Designing a minibinder against a Planctomycetota sirohydrochlorin cobaltochelatase

The binder covers a mostly helical patch on this sirohydrochlorin cobaltochelatase from Planctomycetota, made up of the exposed faces of two helices and the loops that follow them. The surface mixes small and hydrophobic residues with several charged side chains. Every structure and every effect on binding described here is calculated, and none has been measured.

Target sequence: MPTALLLIAHGSRRPEANADLEFVATALRERGRYPIVRVSYLELAEPNIETGGAQCVGTGATDVILVPYFLSPGVHVAEDLTEARDTLGARFPGVRFVLAEPLGRHPLLVDVVEQRASESLGRR

Starting binder, 64 residues: SKHLTLSEYKQAIIDGFWEALKAGDSEEEVKRAFQNIMRMAKNDPDMQKVIREAYEEVMRKKSQ

Structure prediction before any mutation:
Amino acid sequence: MPTALLLIAHGSRRPEANADLEFVATALRERGRYPIVRVSYLELAEPNIETGGAQCVGTGATDVILVPYFLSPGVHVAEDLTEARDTLGARFPGVRFVLAEPLGRHPLLVDVVEQRASESLGRR
Amino acid sequence: SKHLTLSEYKQAIIDGFWEALKAGDSEEEVKRAFQNIMRMAKNDPDMQKVIREAYEEVMRKKSQ
Repeated sequence: MPTALLLIAHGSRRPEANADLEFVATALRERGRYPIVRVSYLELAEPNIETGGAQCVGTGATDVILVPYFLSPGVHVAEDLTEARDTLGARFPGVRFVLAEPLGRHPLLVDVVEQRASESLGRR
Repeated sequence: SKHLTLSEYKQAIIDGFWEALKAGDSEEEVKRAFQNIMRMAKNDPDMQKVIREAYEEVMRKKSQ
């Protein structure tokens, strides 16, 4: 049963900000644990979540994990994410759309913070 | 508008079929995916038409 990851960021009019999500998607594709990894945006960039979800369905995915690339989404963002999941589920009732937890307070993010700080000391 | 039109769904599904082919799926695997997607939209004849058109377009262009 093929599982796709649909990564979700806020979106930006500045392409370099959107490139961050593509970097993560590329790294996940290279790891090879999920046959399909696609990106999407809440606003200001294409594809939106509904388009990205339909693209995953077109690849033959039977499960689509919506992965929010946010630390802490606000109430309106959380509502938009839930609505997108439900809209996709209504359009494709045989496909399982699962909304994952946002990044939040993950222990690996503490490691990233420490590493970024260390790199700044080495860049003098 | 906030929601996709059927034409936009068609294009998204086309993109998905091409991505599967690019990833190395056989034509038989893509045909099986098409049949599964049709079943997953069985209560929506407009979406079924869109999925069929998307599949036919991709297979026609692949053979060119």

In the starting model, the binder's first helix runs along the target helix spanning E50 to T59. Its second helix meets target V57, G58, G94 and V95, while binder D44 and M47 sit against target R91. Each variant below is built on the best design so far, the incumbent, and is compared with it.

1. I13F is predicted to impair binding. Binder I13, in the first helix, only grazes target A54, G58 and F92, whereas phenylalanine packs against V57, G58 and F92. Binder A12 also gains contact with target Q55, but the backbone hydrogen bond between binder F17 and target G58 disappears. The ring probably props the helices apart, costing more than the extra packing returns. The starting design remains the incumbent.

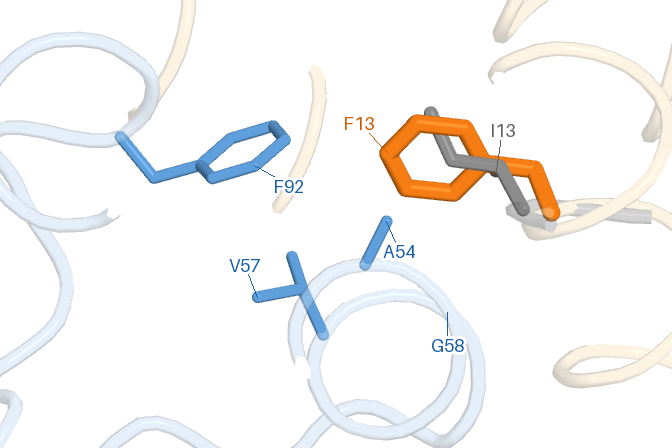
I13F beside target A54, V57, G58 and F92, with the old side chain in gray, the new one in orange and target residues in blue. Only one of the repeated predictions is pictured each time, with dashes for its possible hydrogen bonds; the discussion ignores those that don't recur across predictions.

2. A23Q is expected to enhance affinity by a large margin. Alanine at this spot, late in the binder's first helix, has no consistent contact with the target. Glutamine reaches across and hydrogen bonds to the backbone of target P35, in a loop. A long, neutral amide is well suited to an exposed backbone carbonyl, and this added anchor is the likely source of the gain. The variant becomes the incumbent.

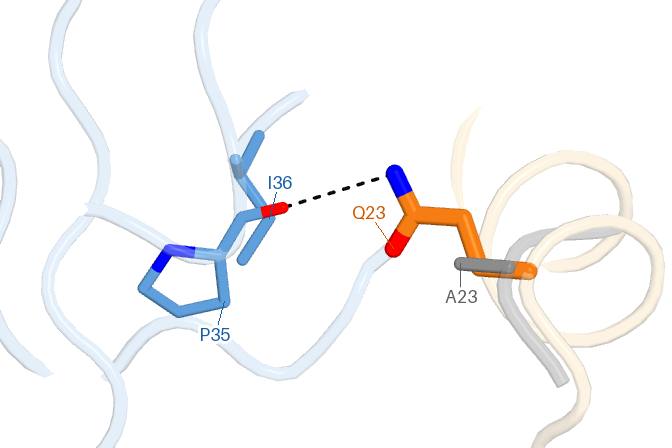
A23Q with target P35 and I36.

3. Y9W ranks lower than the incumbent. Binder Y9, in the first helix, packs against target E50, A54, R91 and F92, and hydrogen bonds to E50. Tryptophan keeps those packing partners and adds L88, but the hydrogen bond goes, as does the contact between binder I37 and target G58. Tyrosine seems the better match because it offers both a ring for the nonpolar surface and a hydroxyl for the acid. Y9 stays.

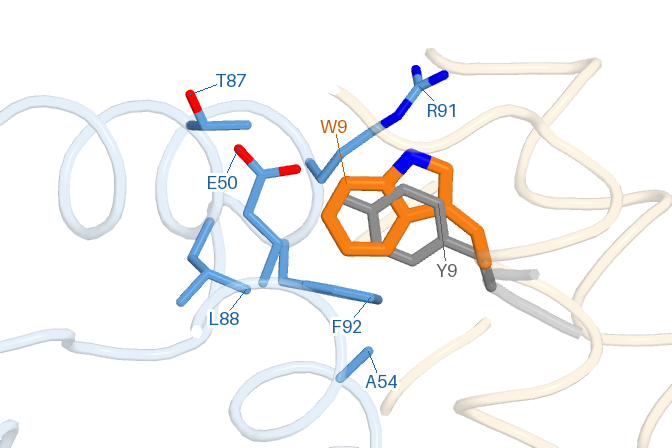
Y9W among target E50, A54, T87, L88, R91 and F92.

4. For A12M, the predicted effect is strongly negative. Binder A12, in the first helix, lies against target T51 and A54. With methionine there, the complex cannot be modelled with confidence, so there are no reliable new contacts to describe. A reasonable inference is that the helices approach too closely here to admit a long side chain. The mutation is dropped.

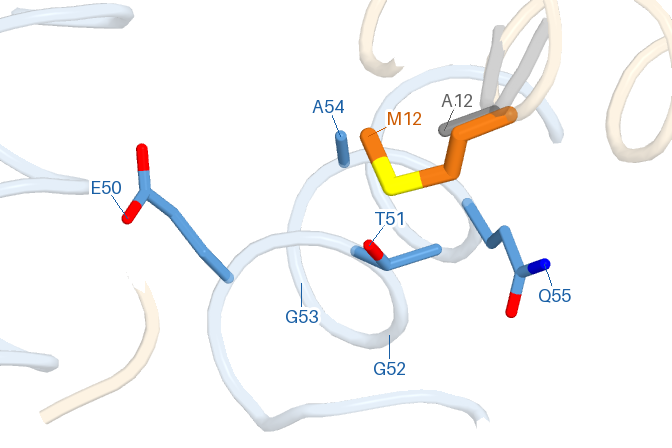
A12M, with the variant laid onto the earlier design's pose, near target E50, T51, G52, G53, A54 and Q55.

5. K42G is predicted to stabilize the complex. The lysine, in the loop after the binder's second helix, makes no lasting contact with the target, and glycine merely brushes target P93. So light a touch does not explain the gain. Glycine can adopt backbone angles that other residues find costly and may let the loop settle, but that is conjecture. K42G is carried forward alongside A23Q.

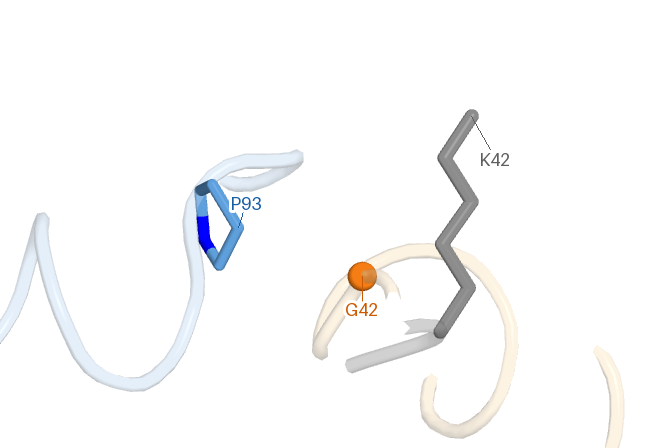
K42G near target P93.

6. D25K ranks higher than the incumbent. The position lies in the loop between the binder's first two helices, and neither aspartate nor lysine makes steady contact with the target. The contacts therefore offer no explanation, although reversing a charge could alter the binder's own electrostatics or its longer-range attraction to the target. The incumbent is now A23Q/D25K/K42G.

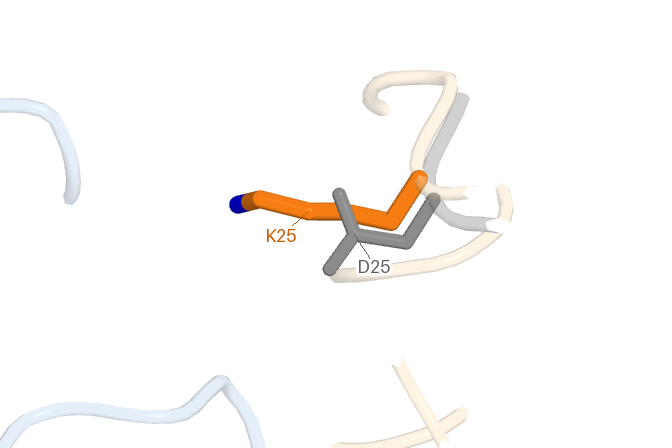
D25K, with no target residue close enough to be drawn.

7. I13F, tried on this updated incumbent, is expected to reduce affinity sharply. Here binder I13 already packs against target G58 and F92. Phenylalanine adds V57, and once more the backbone hydrogen bond from binder F17 to target G58 is lost. Seeing the same loss in two backgrounds supports the idea that extra bulk at this position disturbs the close approach of the backbones. Isoleucine is retained.

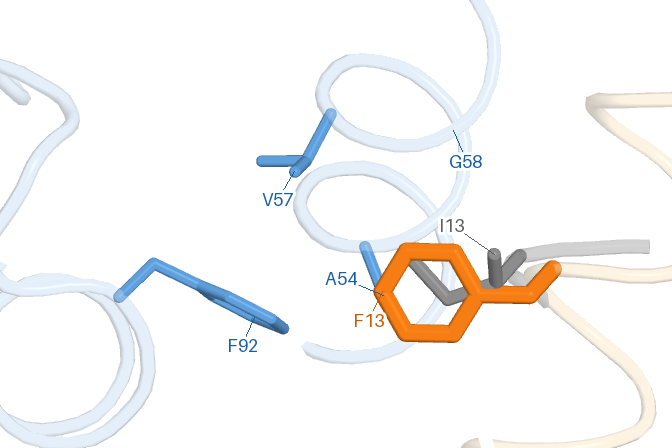
I13F on the updated incumbent, with target A54, V57, G58 and F92.

8. M40H is predicted to destabilize the complex. Binder M40, in the second helix, packs against target T62, G94 and V95 and makes a backbone-to-backbone hydrogen bond with G94. Histidine keeps all of this and adds another hydrogen bond to the G94 backbone, so the contacts alone do not account for the decline. Possibly flexible, nonpolar methionine fits these loops better than a rigid polar ring, which must shed water to bind. The incumbent is unchanged.

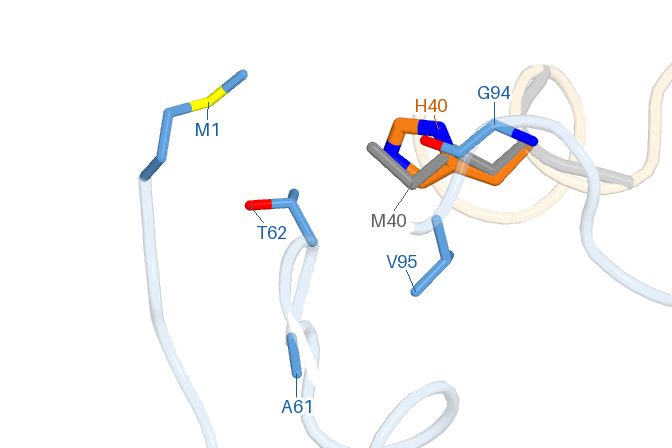
M40H with target M1, A61, T62, G94 and V95.

9. E19Y has a negative predicted effect. Both side chains, on the binder's first helix, pack against target T59, so the ring gains no new partner. In the starting model E19 also forms a salt bridge with target R38, though that is not a steady feature of the incumbent. Losing a negative charge near the arginine may still matter, but the direct contacts leave the cause open. E19 is kept.

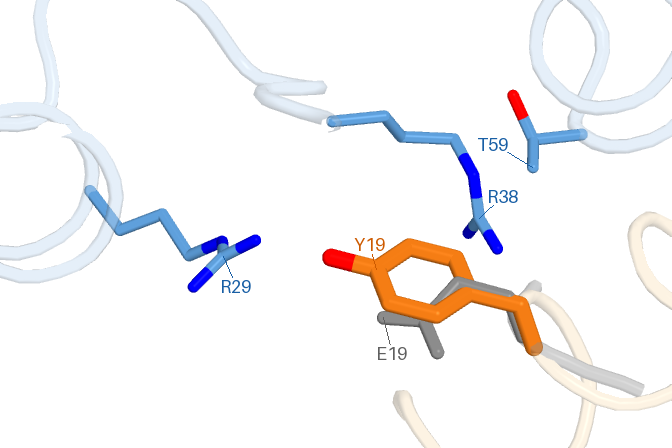
E19Y near target R29, R38 and T59.

10. A20G ranks about level with the incumbent. Alanine and glycine alike make only marginal contact with target T59 from the binder's first helix. The methyl group apparently contributes little, and even glycine's weaker tendency to form a helix brings no evident penalty. With nothing gained, alanine stays.

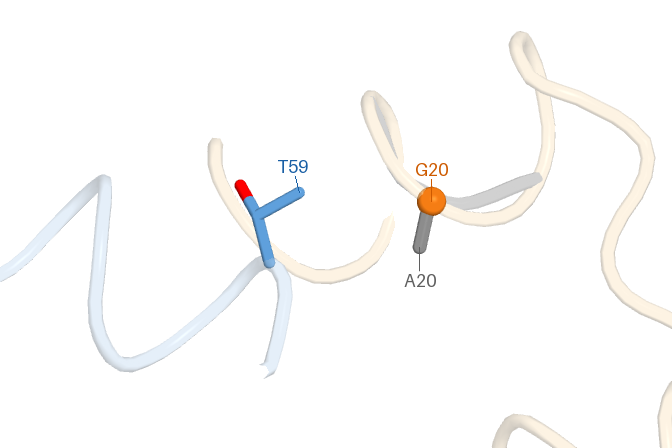
A20G next to target T59.

11. With K2P, predicted binding is essentially unchanged. This residue sits in the binder's N-terminal loop and only skims target E50, whether it is lysine or proline. Opposite charges near each other need not make a useful pair, and this lysine seems dispensable. The mutation is not adopted.

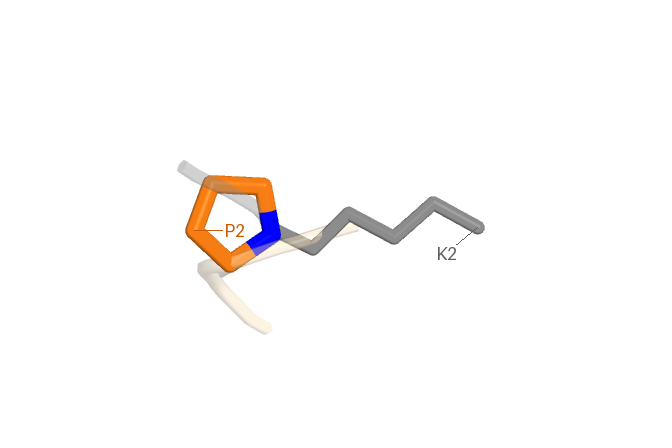
K2P, with no target residue near enough to appear.

12. A33I is predicted to improve binding. Alanine, in the binder's second helix, hardly reaches target G60, while isoleucine packs against both T59 and G60. Elsewhere, binder A12 gains contact with target T51 and binder I37 with target F92, although binder I13 loses its contact with G58. The branched hydrophobic side chain appears to fill spare room at the end of the target helix, with a small resettling of the interface. A33I joins the incumbent.

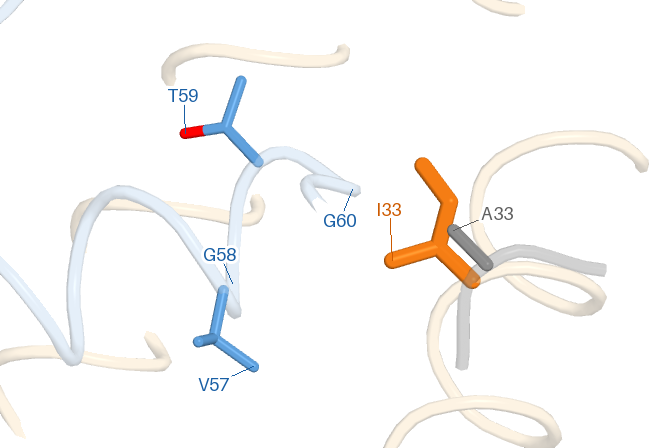
A33I with target V57, G58, T59 and G60.

13. S1N makes no appreciable difference to the ranking. Serine at the binder's N-terminus hydrogen bonds to target E83, whereas asparagine has only glancing contact with D80, E83 and A84. A bond at an exposed, probably mobile chain end competes with water, which may be why losing it costs so little. S1 remains.

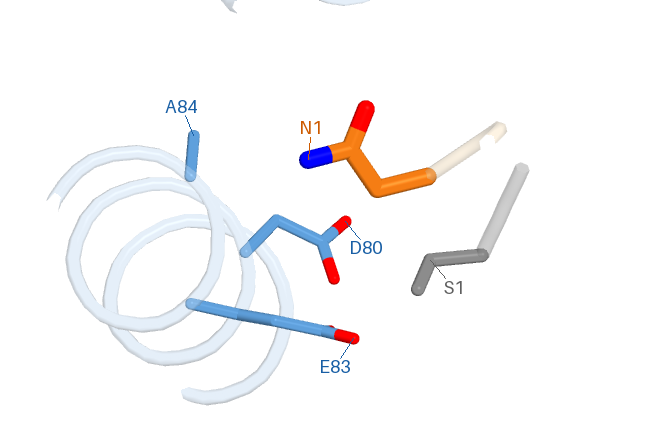
S1N near target D80, E83 and A84.

14. I13R is predicted to destabilize the complex severely. The incumbent's I13 packs against target F92, and the arginine variant yields no trustworthy binding arrangement. Arginine is longer than isoleucine and would bring a charge into largely nonpolar surroundings. Taken with the phenylalanine results, this suggests a site with little tolerance for larger side chains. The mutation is discarded.

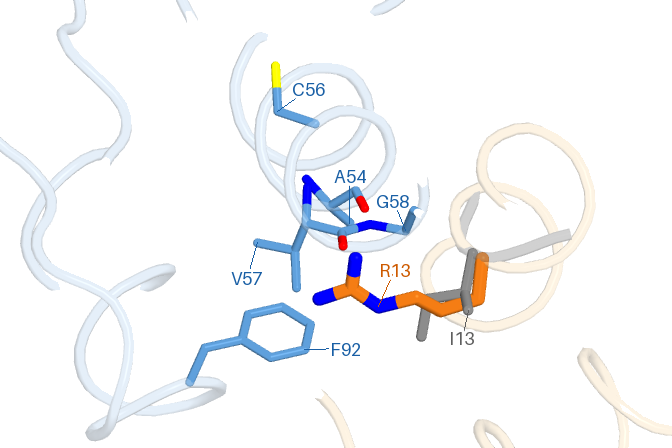
I13R, with the variant superimposed on the earlier design's pose, near target A54, C56, V57, G58 and F92.

15. The predicted effect of H3K is roughly neutral. Histidine, in the binder's N-terminal loop, packs against target T87. Lysine instead hydrogen bonds to T87 and forms a salt bridge with target E83, while binder Y9 loses its packing against target E50. The gains and the loss may cancel, or the exposed polar contacts may simply be worth little. H3 stays in place.

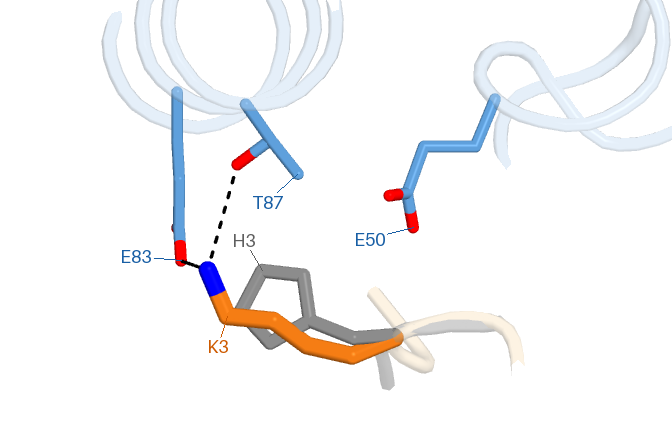
H3K with target E50, E83 and T87.

16. I37W ranks far lower than the incumbent. Binder I37, in the second helix, packs against target V57, G58 and F92, and tryptophan extends this to A54. Binder H3 also gains a hydrogen bond to target T87, and binder M40 a contact with V57. However, binder A12 comes away from target T51 and A54, and binder I13 from F92. The large indole probably crowds the first helix out of its seat, so the incumbent stands.

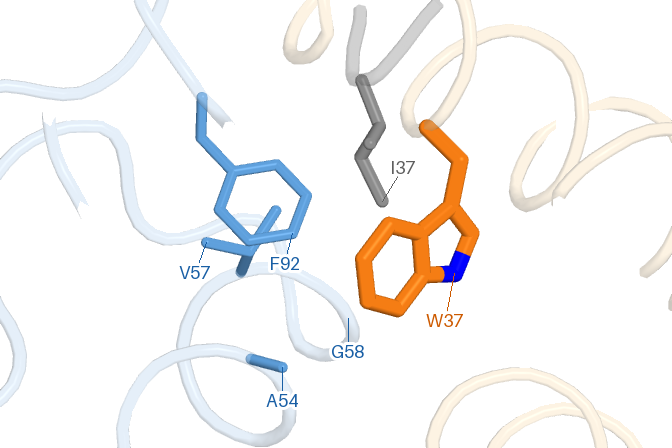
I37W among target A54, V57, G58 and F92.

The best design overall is A23Q/D25K/A33I/K42G. It ranks far higher than the starting design, and its interface is predicted with confidence.

Final binder: SKHLTLSEYKQAIIDGFWEALKQGKSEEEVKRIFQNIMRMAGNDPDMQKVIREAYEEVMRKKSQ

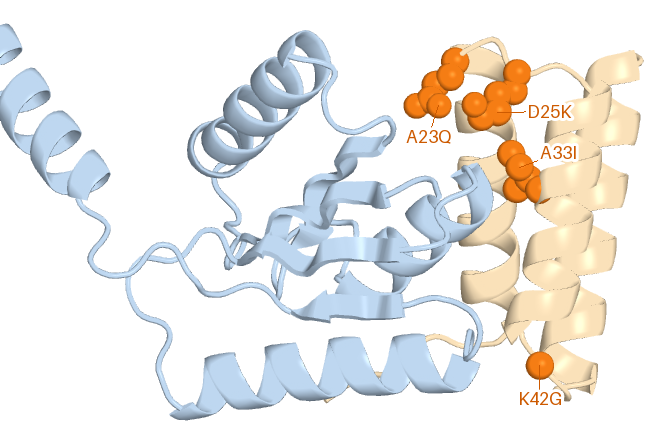
The final complex, with the target in pale blue, the binder in pale orange and the side chains that differ from the start as orange spheres.

For this target, the predictions favor a close-fitting center over target A54, V57, G58 and F92. On the binder, that means a small residue at 12, isoleucine at 13 and 37, and tyrosine at 9 to combine packing with a hydrogen bond to target E50. They also favor methionine at 40 against target G94 and V95, and glutamate over tyrosine at 19. Binder L4, D15, G16, F17, D44 and M47 supply further modelled contacts, including the F17 backbone bond to target G58 and the D44 salt bridge to target R91, but none is tested by mutation.

The predicted gains come from positions with little or no initial contact: glutamine at binder 23 to reach the target P35 backbone, isoleucine at 33 to cover target T59 and G60, and, for less clear reasons, lysine at 25 and glycine at 42. The mutations tried at binder positions 1 to 3 and 20 change little. What the predictions disfavor most is added bulk at 12, 13 and 37, where a larger side chain can gain contacts of its own while undoing those of its neighbors, or leave no dependable fit at all.